The target is YxiG, an uncharacterized protein from Bacillus subtilis: MTMYQTINEWVDYIDKGCSVLHLDFNVFKKELSLDIKVFEDEGEYTHKISFQNVASAYYSADVGDMRLEKIDPEEYNWQVFEMSYHPEGIGNLSNSIIPEYQSNANFLIDMNRMLIAIEAETVRFDDQSFYAYQLNTK

The starting binder is an antibody Fv: VH: QVQLVQSGAEVKKPGASVKVSCKASGYTFAFLIINWVRQAPGQGLEWMGDINMNNGETQYDKKFQGRVTMTRDTSISTAYMELSRLRSDDTAVYYCARSKGYYNYPRRLSVWGQGTTVTVSS VL: DIQMTQSPSFLSASVGDRVTITCRASQGISNYLAWYQQKPEKAPKRLIYAASLLQSGVPSRFSGSGSGTEFTLTISSLQPEDFATYYCQQYNSTPATFGQGTKLEIK

The predicted pose of the binder on its target:
Amino acid sequence: MTMYQTINEWVDYIDKGCSVLHLDFNVFKKELSLDIKVFEDEGEYTHKISFQNVASAYYSADVGDMRLEKIDPEEYNWQVFEMSYHPEGIGNLSNSIIPEYQSNANFLIDMNRMLIAIEAETVRFDDQSFYAYQLNTK
Amino acid sequence: QVQLVQSGAEVKKPGASVKVSCKASGYTFAFLIINWVRQAPGQGLEWMGDINMNNGETQYDKKFQGRVTMTRDTSISTAYMELSRLRSDDTAVYYCARSKGYYNYPRRLSVWGQGTTVTVSS
Amino acid sequence: DIQMTQSPSFLSASVGDRVTITCRASQGISNYLAWYQQKPEKAPKRLIYAASLLQSGVPSRFSGSGSGTEFTLTISSLQPEDFATYYCQQYNSTPATFGQGTKLEIK
């Protein structure tokens, strides 16, 4: 049973290597969730990540000049390349057209040919919830 | 805790070969790409190639094509880089470094080994 | 191959200074650029990826910007531990290539 005390410990665990089984964004519930499979030497473990009270979300098909090329979802074992938590927000994002895009996102998920940035009040890993929104407006 | 631990320093003569090892711990093999980067004394960083630890596929910089072989042994979580027909200008520190991926993966290097000094001299 | 050119090659600065290092690519690389810090006799450490995204645990005085062919690394208030050599690296295409490095020394 995986039990961590901080968001960063969970993110570090997930960032070691996982595949994405399912991703869903319910705009009416303001909830974005991922089902992931983490591979360890002795087995595979499934986890659910729920970003709750989502204030903003950004998606980019970040494949350089191939951003508008079609992706065959069956050609990929979808995986998380990087996941990171930024309690004070990331500040900026960029893409090939907009070199600076202001963002209060506190989570980044870089996966196969896409970047997802999420601004969420709460993140839940399985049955553990964490308050994640720590922007300082002073 | 993710670590890459490399084999010790080597002294070789011109024309010989060297095989450097890189043992990975705390990794999931399915997502482990081992890159090899070298740094000659007082010089910058030079990417040599990589190996997918899951399926054994390799890519080499054309500068080293024909002289470099990258292999792995999954039973002991170890990658190897062998460089043949050594010359004095192959004297460098050789690093292994992790990138994460299955397929079309970004070669940005999150974790580095401590480096292995290879000296090629008569 | 994509050539990466850093400037300056050498920079002398005082604690508290704002410093800027520039990296240019010979062709467009979108935002597929990383910055590394290397201290003497140590392996490099990644500071920034995707041109502007700060690695977790890296101090907020480090920032990156740029896209396409021109990129910058900025240290807003230089600290004693920031004296090191800095490298940019493109990962848009194989082979991955590094800039020649910028050595940052204390004045």
């Amino acid at each position: 049973m995986t039990m961590y005390q901080t968001i960063n410990e969970w993110v570090d665990y997930i960032d070691k290597g996982c595949s994405v089984l399912h991703l869903d964004f319910n705009v009416f519930k303001k909830e974005l969730s991922l089902d992931i499979k983490v591979f360890e030497d002795e087995g595979e473990y499934t986890h659910k990540i729920s970003f709750q009270n989502v204030a903003s979300a950004y998606y980019s098909a970040d494949v350089g000049d191939m951003r508008l090329e079609k992706i065959d979802p069956e050609e990929y074992n979808w995986q998380v390349f990087e996941m990171s938590y930024h309690p004070e927000g990331i500040g900026n994002l960029s893409n090939s057209i907009i070199p600076e895009y202001q963002s209060n996102a506190n989570f980044l998920i870089d996966m196969n040919r896409m970047l997802i940035a999420i601004e969420a009040e709460t993140v839940r890993f399985d049955d553990q919830s964490f308050y994640a929104y720590q922007l300082n407006t002073k | 805790q993710v670590q890459l631990v490399q084999s010790g320093a080597e002294v070789k003569k011109p024309g010989a070969s060297v095989k450097v090892s890189c043992k990975a711990s705390g990794y999931t093999f399915a997502f482990l790409i081992i890159n090899w980067v070298r740094q000659a004394p007082g010089q910058g960083l030079e990417w040599m190639g990589d190996i997918n630890m899951n399926n054994g596929e390799t890519q080499y910089d054309k500068k080293f094509q024909g002289r470099v072989t990258m292999t792995r042994d999954t039973s002991i979580s170890t990658a190897y880089m062998e460089l043949s027909r050594l010359r004095s200008d192959d004297t460098a520190v050789y690093y292994c470094a992790r990138s994460k991926g299955y397929y079309n993966y970004p070669r940005r290097l999150s974790v580095w080994g401590q480096g292995t000094t290879v000296t090629v001299s008569s | 191959d994509i050539q990466m050119t850093q400037s300056p090659s050498f920079l002398s600065a005082s604690v508290g200074d704002r410093v800027t290092i520039t990296c240019r690519a010979s062709q467009g690389i979108s935002n597929y650029l990383a910055w590394y810090q290397q201290k003497p006799e140590k392996a490099p450490k990644r500071l920034i990826y995707a041109a502007s995204l700060l690695q977790s645990g890296v101090p907020s005085r480090f920032s990156g910007s740029g896209s396409g062919t021109e990129f910058t690394l900025t240290i807003s208030s230089l600290q004693p531990e920031d004296f090191a050599t800095y490298y940019c690296q493109q990962y848009n295409s194989t082979p991955a290539t590094f800039g020649q490095g910028t050595k940052l020394e204390i004045k």

Binder residues carry the prefix H: (heavy chain) or L: (light chain), and target residues carry none. Numbering is sequential along each chain. All structures and effects on binding are computed, not measured, and may be mistaken.

The site combines aromatic and acidic side chains on several strands with nearby loops and a helix. In the starting model, CDR-H1 lies against Phe39, while CDR-H3 covers Tyr76, Asn77, Gln79 and Phe81. H:Lys100 forms a salt bridge with Asp15, H:Arg108 with Glu82 and Asp110, and L:Arg46 with Glu82. The light chain also reaches Val63 and Leu108. Each variant is built on, and compared with, the best design so far, called the template.

## Variant 1: CDR-L2

With L:L54R and L:Q55H, predicted affinity rises. L:Gln55 has no stable contact, whereas histidine hydrogen-bonds to Glu82, its ring offering a donor to the carboxylate. L:Leu54 only grazes His86, and arginine extends this light contact to Gly89 and Ile90. The hydrogen bond is the more visible explanation, but either mutation could contribute. Both enter the template.

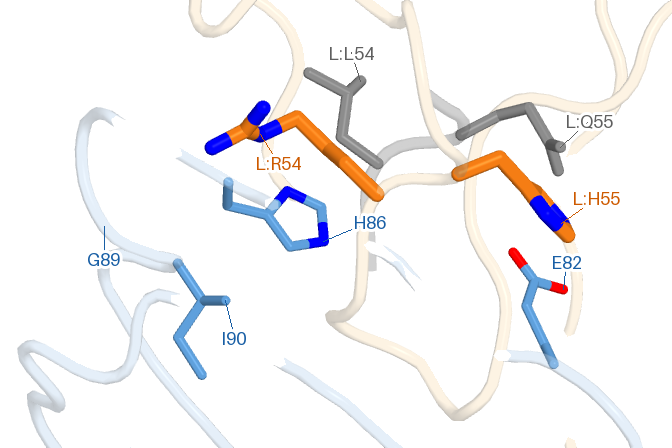
L:L54R and L:Q55H, with old side chains in gray, new ones in orange, and target residues Glu82, His86, Gly89 and Ile90 in blue. Dashes in these pictures mark polar contacts in a single prediction; the text follows the consensus of the predictions, so the two can differ.

## Variant 2: CDR-H1 and CDR-L3

The combination of H:T28N, H:L32F and L:N92Y is a better predicted binder. H:Asn28 stays against Phe39 but exchanges threonine's hydrogen bond to that residue's backbone for a backbone-to-backbone bond with Lys16. H:Phe32 reaches the ring of Phe81, where leucine has no lasting contact, and L:Tyr92 just reaches Asp65. The pose shifts, and H:Lys100 switches its salt bridge from Asp15 to Asp110. Added aromatic packing may help, although no mutation is isolated. All three are carried forward.

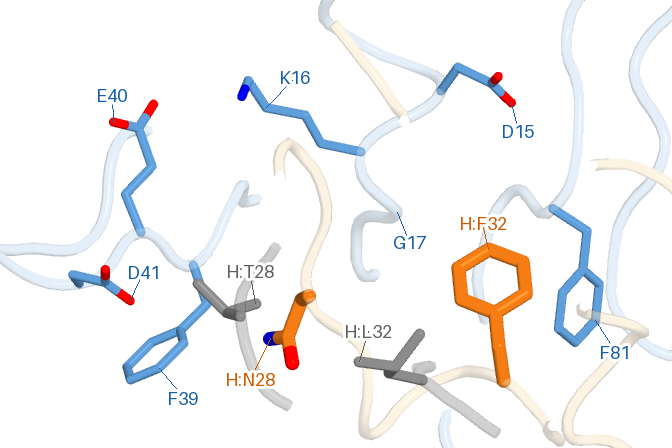
H:T28N and H:L32F, shown with Lys16, Gly17, Phe39 and Phe81.

## Variant 3: Charges in place of tyrosines

A variant bearing H:Y27E, H:G101L and L:Y32K ranks far lower. In the template, H:Tyr27 rests against Lys16, while L:Tyr32 hydrogen-bonds to Asp62 and covers Gly64. The new charges look complementary to these neighbours, but both rings are lost, and leucine may restrict CDR-H3 at a glycine that has no stable contact. The complex cannot be modelled reliably, so these explanations remain conjecture. The template stands.

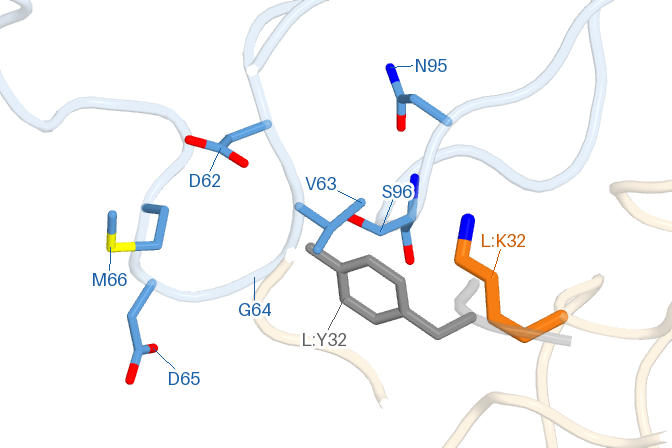
L:Y32K, shown with Asp62, Val63, Gly64 and Asp65.

## Variant 4: Heavy positions 30 and 104

H:A30L and H:N104D leave predicted affinity about the same. Neither alanine nor leucine at H:30 engages the target. H:Asp104 gains a hydrogen bond to Asn112, and H:Tyr105 meets Val63, but H:Tyr102 loses its packing against Arg113. Gains and losses plausibly cancel, and the variant is set aside.

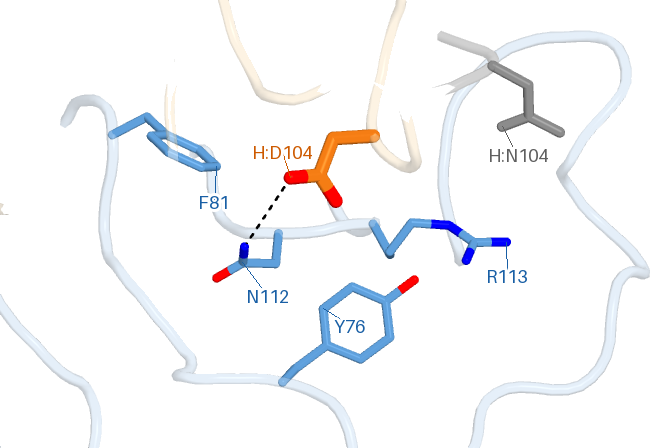
H:N104D, with the old binder laid onto the new pose near Tyr76, Phe81, Asn112 and Arg113.

## Variant 5: Heavy positions 30 and 102

Paired with H:Y102G, H:A30L ranks about level with the template. Glycine gives up the tyrosine's packing against Asn112 and Arg113 and its hydrogen bond to Arg113. In a shifted pose, H:Leu30 now lies against Ser19, Phe39 and Gln79, and H:Asn28 gains hydrogen bonds to the target backbone. Closer CDR-H1 contact may compensate, or the tyrosine may contribute little. Neither mutation is kept.

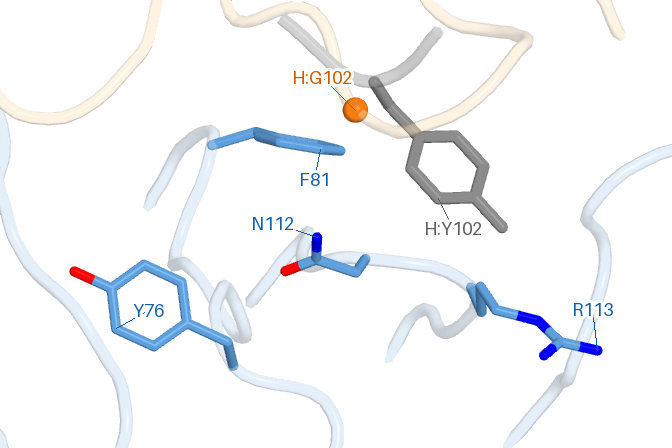
H:Y102G, shown with Tyr76, Phe81, Asn112 and Arg113.

## Variant 6: CDR-H3 and light position 54

When H:Y102G and H:N104D accompany the reversion L:R54L, predicted affinity falls sharply. The mutations remove the H:Tyr102 ring and the arginine that, in this template, hydrogen-bonds to the Gly89 backbone. No dependable pose emerges. Each heavy-chain mutation is tolerated in an earlier variant, which casts suspicion on the reversion or on the combination. The template is retained.

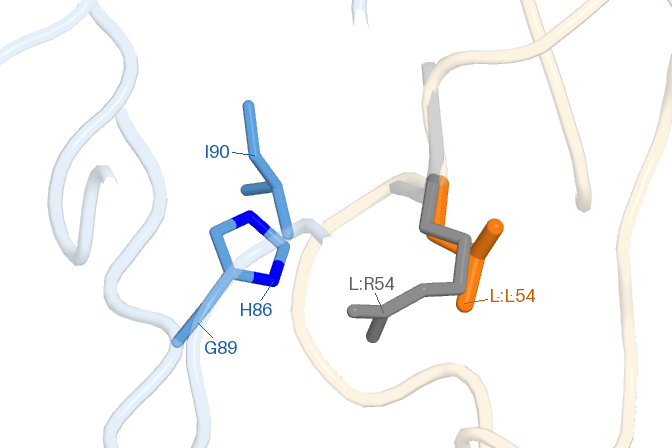
L:R54L, shown with His86, Gly89 and Ile90.

## Variant 7: A tyrosine and two aspartates

The variant with H:I33Y, H:N104D and H:P106D ranks slightly higher. None of these positions holds a stable target contact before or after, so direct contacts do not explain the gain. Elsewhere, H:Tyr103 replaces H:Tyr102 against Arg113, L:Tyr49 meets Asp110 and L:His55 settles against Glu82, while H:Arg108 loses its bridge to Glu82. Replacing proline may let the loop rearrange. This variant becomes the template.

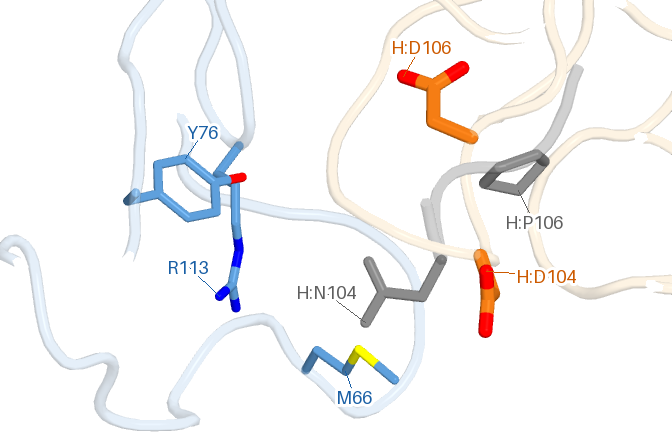
H:N104D and H:P106D, shown with Met66, Tyr76 and Arg113.

## Variant 8: Heavy position 28 and light position 92

The reversions H:N28T and L:Y92N are expected to reduce affinity. H:Thr28 keeps the contact with Phe39 and adds hydrogen bonds to the backbones of Phe39 and Glu40, while L:Asn92 loses a marginal contact with Asp65. Farther away, H:Tyr105 leaves Met66 and L:Ser56 loses its backbone bond to Glu82. These distant losses may outweigh the local gains, and neither reversion is adopted.

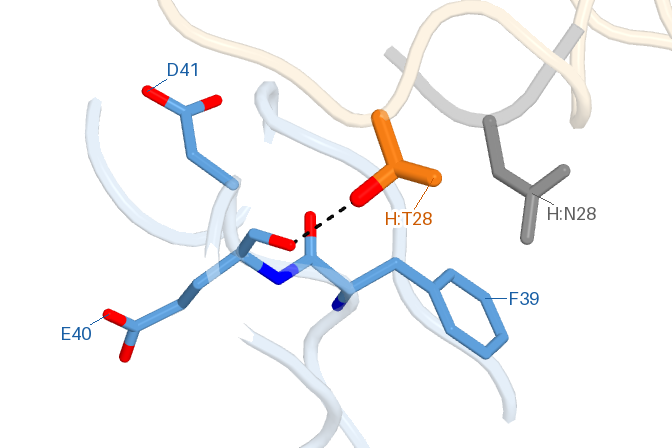
H:N28T, shown with Phe39, Glu40 and Asp41.

## Variant 9: Heavy position 103 and light position 92

H:Y103D with L:Y92L gives a comparable predicted binder. H:Tyr103 lies against Tyr76 and Arg113 and hydrogen-bonds to the latter, whereas aspartate only skims the surface. Neighbouring H:Asp104, however, gains a salt bridge to Arg113, so charge pairing may substitute for aromatic packing. L:Leu92 makes no lasting contact. The template does not change.

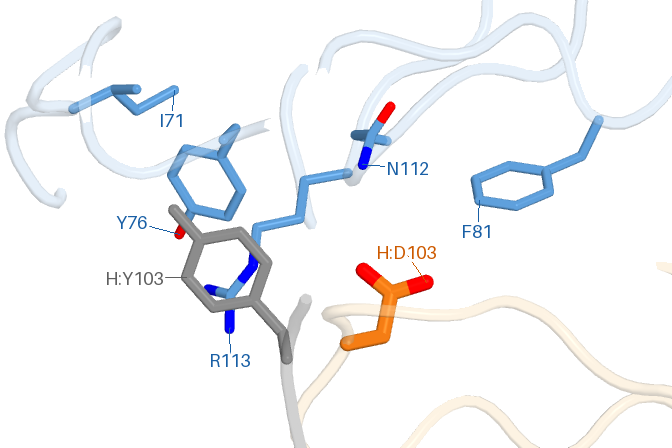
H:Y103D, shown with Tyr76, Phe81, Asn112 and Arg113.

## Variant 10: Heavy position 102 and light position 55

Combining H:Y102G with L:H55S yields a poorer predicted binder. In this template H:Tyr102 contacts Tyr76, Asn77 and Asn112, and glycine keeps none of these. Serine, probably too short to reach Glu82, loses the histidine's hydrogen bond and packing there. H:Lys100 gains a salt bridge to Glu82, apparently without making up the difference. Since variant 5 tolerates the glycine, the histidine is the likelier loss. Both mutations are dropped.

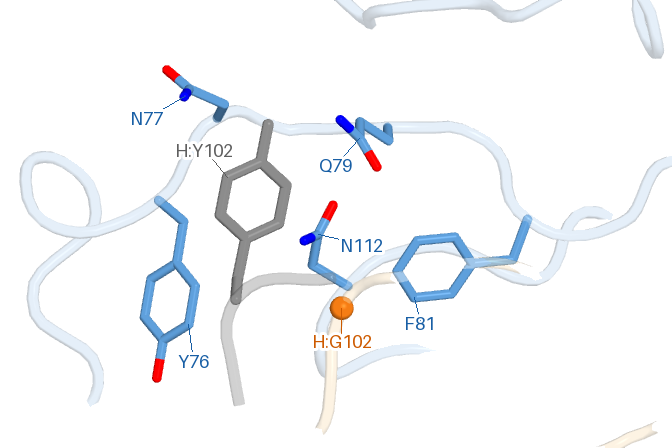
H:Y102G, shown with Tyr76, Asn77, Phe81 and Asn112.

## Variant 11: Two light-chain asparagines

Predicted affinity falls with L:Y32N and L:Y92N. The ring of L:Tyr32 lies across Asp62 and Gly64, but asparagine merely brushes Val63. A broad, flat side chain plausibly suits the backbone exposed at a glycine. L:Tyr92 has only its faint Asp65 contact to lose, making L:32 the more probable cause, although H:Tyr105 also leaves Met66. The template keeps both tyrosines.

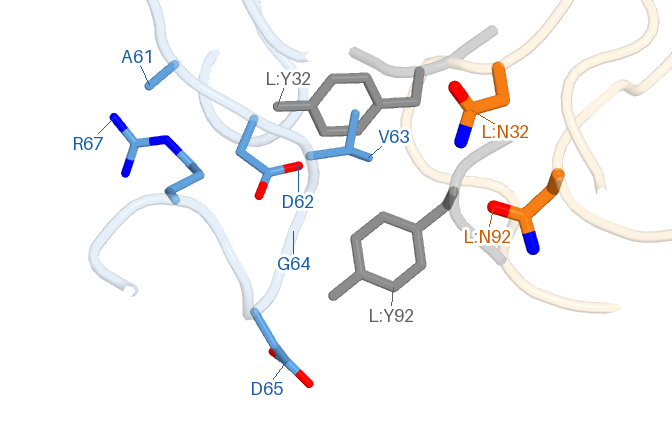
L:Y32N and L:Y92N, shown with Asp62, Val63, Gly64 and Asp65.

## Variant 12: CDR-H1, CDR-H3 and CDR-L1

The variant carrying H:F31L, H:R108H and L:N31T is inferior by the score. H:Leu31 keeps Gln79 and gains Gly17, but loses the aromatic contact with Phe39. Histidine, shorter than arginine and mostly neutral, does not preserve the salt bridge to Asp110. L:Thr31 stays against Asn95 while its hydrogen bond moves from the Ser94 backbone to that of Val63. Either heavy-chain loss could explain the result, but the three effects cannot be separated. None of the mutations is retained.

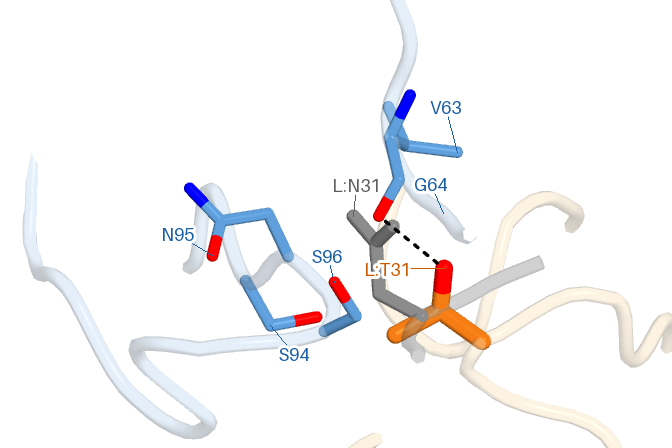
L:N31T, shown with Val63, Ser94 and Asn95.

## Variant 13: CDR-H3, CDR-L1 and CDR-L2

Together, H:Y102G, L:Y32N and L:R54L rank lower. Glycine again gives up Tyr76, Asn77 and Asn112, and L:Asn32 contacts Val63 in place of Asp62 and Gly64. L:Leu54 stays near Ser84, His86 and Leu108 but lacks arginine's reach to Gly89 and Ile90. Both light-chain mutations also appear in earlier lower-ranking variants, so either may be responsible. The template stays in place.

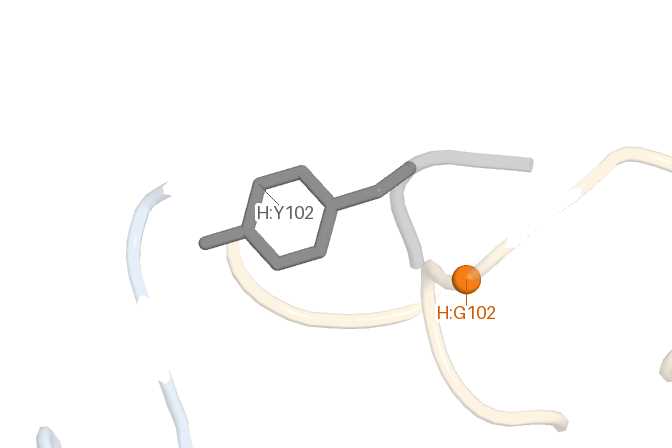
H:Y102G, with the old binder laid onto the new pose and no target residue close enough to be drawn.

## Variant 14: Heavy position 28 and light position 54

Restoring two starting residues through H:N28T and L:R54L is expected to reduce affinity. Local changes are small: threonine still meets Phe39, and leucine loses only glancing contacts with Gly89 and Ile90. Elsewhere, packing disappears between H:Phe32 and Gly17, H:Tyr103 and Arg113, and H:Tyr105 and Met66. The mutated positions may therefore influence how the whole Fv sits. The reversions are discarded.

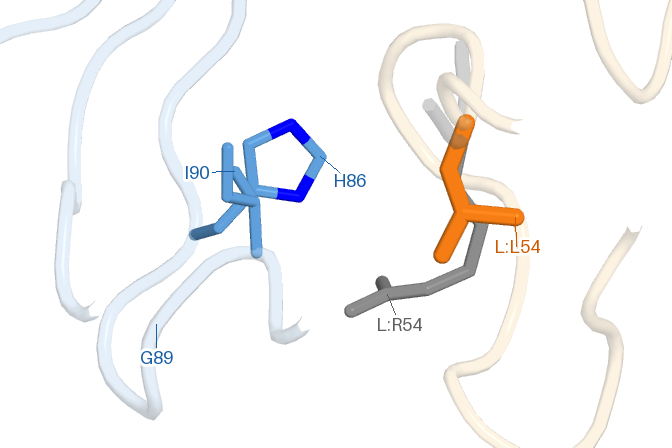
L:R54L in the region of His86, Gly89 and Ile90.

## Variant 15: Heavy positions 53 and 102

Predicted affinity is essentially unchanged by H:M53P and H:Y102G. Neither methionine nor proline at H:53 engages the target. Glycine removes the tyrosine's packing and its hydrogen bond to the Asn77 backbone, while the H:Phe31 backbone gains a bond to Gln79 and H:Gln1 meets Lys16. As in variant 5, the tyrosine appears more dispensable than its contacts suggest. The variant is not taken forward.

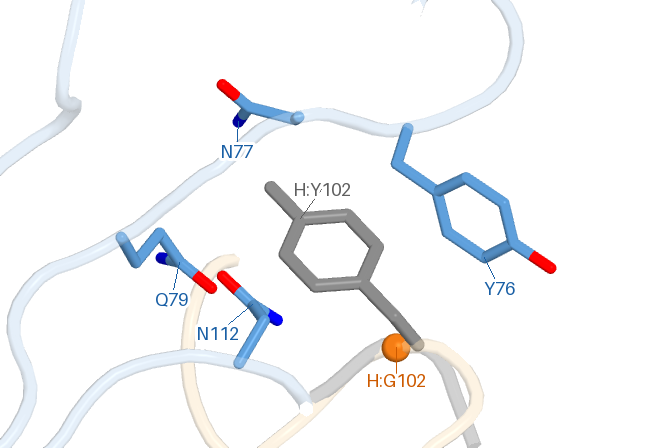
H:Y102G, shown with Tyr76, Asn77, Gln79 and Asn112.

## Variant 16: Heavy position 102 and light position 92

H:Y102G with L:Y92N ranks about the same as the template, which is kept. Neither new residue holds a target contact. The pose shifts, moving H:Phe31 from Phe39 to Asn77 and H:Phe32 from Gly17 to Gln79. Tolerance of L:Asn92 here suggests that the declines in variants 8 and 11 owe more to H:N28T and L:Y32N, though the altered pose weakens the comparison.

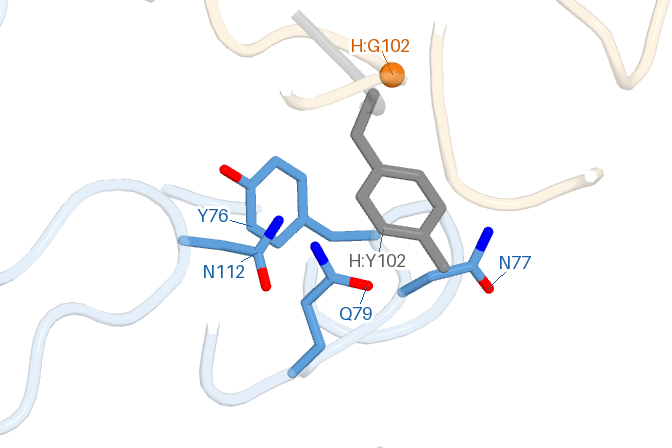
H:Y102G in the region of Tyr76, Asn77, Gln79 and Asn112.

## Variant 17: An asparagine and two histidines

With H:R98N, L:N31H and L:S56H, the design is roughly equivalent by the score. H:Asn98 loses arginine's faint contacts with Asp15 and Lys16, while L:His31 still engages Ser94 and Asn95 and adds Val63. L:His56 reaches Asn8, Val11 and Asp12 but gives up the backbone bond to Glu82. As the pose shifts, heavy-chain packing against Phe39, Gly17 and Met66 is lost, which may offset the new contacts. The mutations are not adopted.

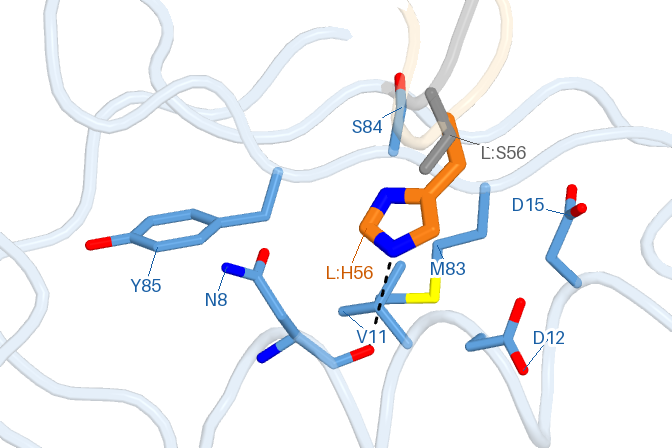
L:S56H, shown with Asn8, Val11, Asp12 and Ser84.

## The resulting design

The best design overall is variant 7: VH: QVQLVQSGAEVKKPGASVKVSCKASGYNFAFFYINWVRQAPGQGLEWMGDINMNNGETQYDKKFQGRVTMTRDTSISTAYMELSRLRSDDTAVYYCARSKGYYDYDRRLSVWGQGTTVTVSS VL: DIQMTQSPSFLSASVGDRVTITCRASQGISNYLAWYQQKPEKAPKRLIYAASLRHSGVPSRFSGSGSGTEFTLTISSLQPEDFATYYCQQYYSTPATFGQGTKLEIK

It carries H:T28N, H:L32F, H:I33Y, H:N104D, H:P106D, L:L54R, L:Q55H and L:N92Y. It is a far better predicted binder than the starting Fv, although its interface is modelled with only moderate confidence.

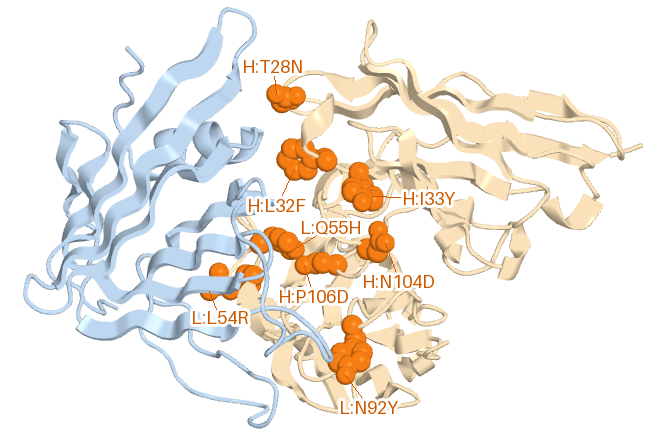
The whole final complex, with the target in pale blue, the binder in pale orange and side chains that differ from the start as orange spheres.

The predictions favor a binder that meets the acidic pair Glu82 and Asp110 with cations and hydrogen-bond donors: L:Arg46 and L:His55 for the first, and H:Arg108 for the second. Around this pair they favor aromatic side chains, with H:Phe31 against Phe39 and Gln79, H:Tyr27 and H:Phe32 against Lys16 and Gly17, and L:Tyr32 over Asp62 and Gly64. L:Leu53, never varied, supplies an aliphatic partner for Leu93, Leu108 and Leu115. L:Arg54 and H:Asn28 also appear preferred despite modest direct contacts, since every variant reverting either ranks lower.

H:102, H:103 and L:92 can lose their tyrosines in some combinations with little predicted change, and extra contacts at H:30 or L:56 bring no net gain in the variants tried. The changes to avoid, by these predictions, are a short side chain at L:55, asparagine or lysine at L:32, and combinations that strip rings from CDR-H1 or the charge from H:108. Because every variant contains several mutations, each preference is an inference about a position within its surroundings.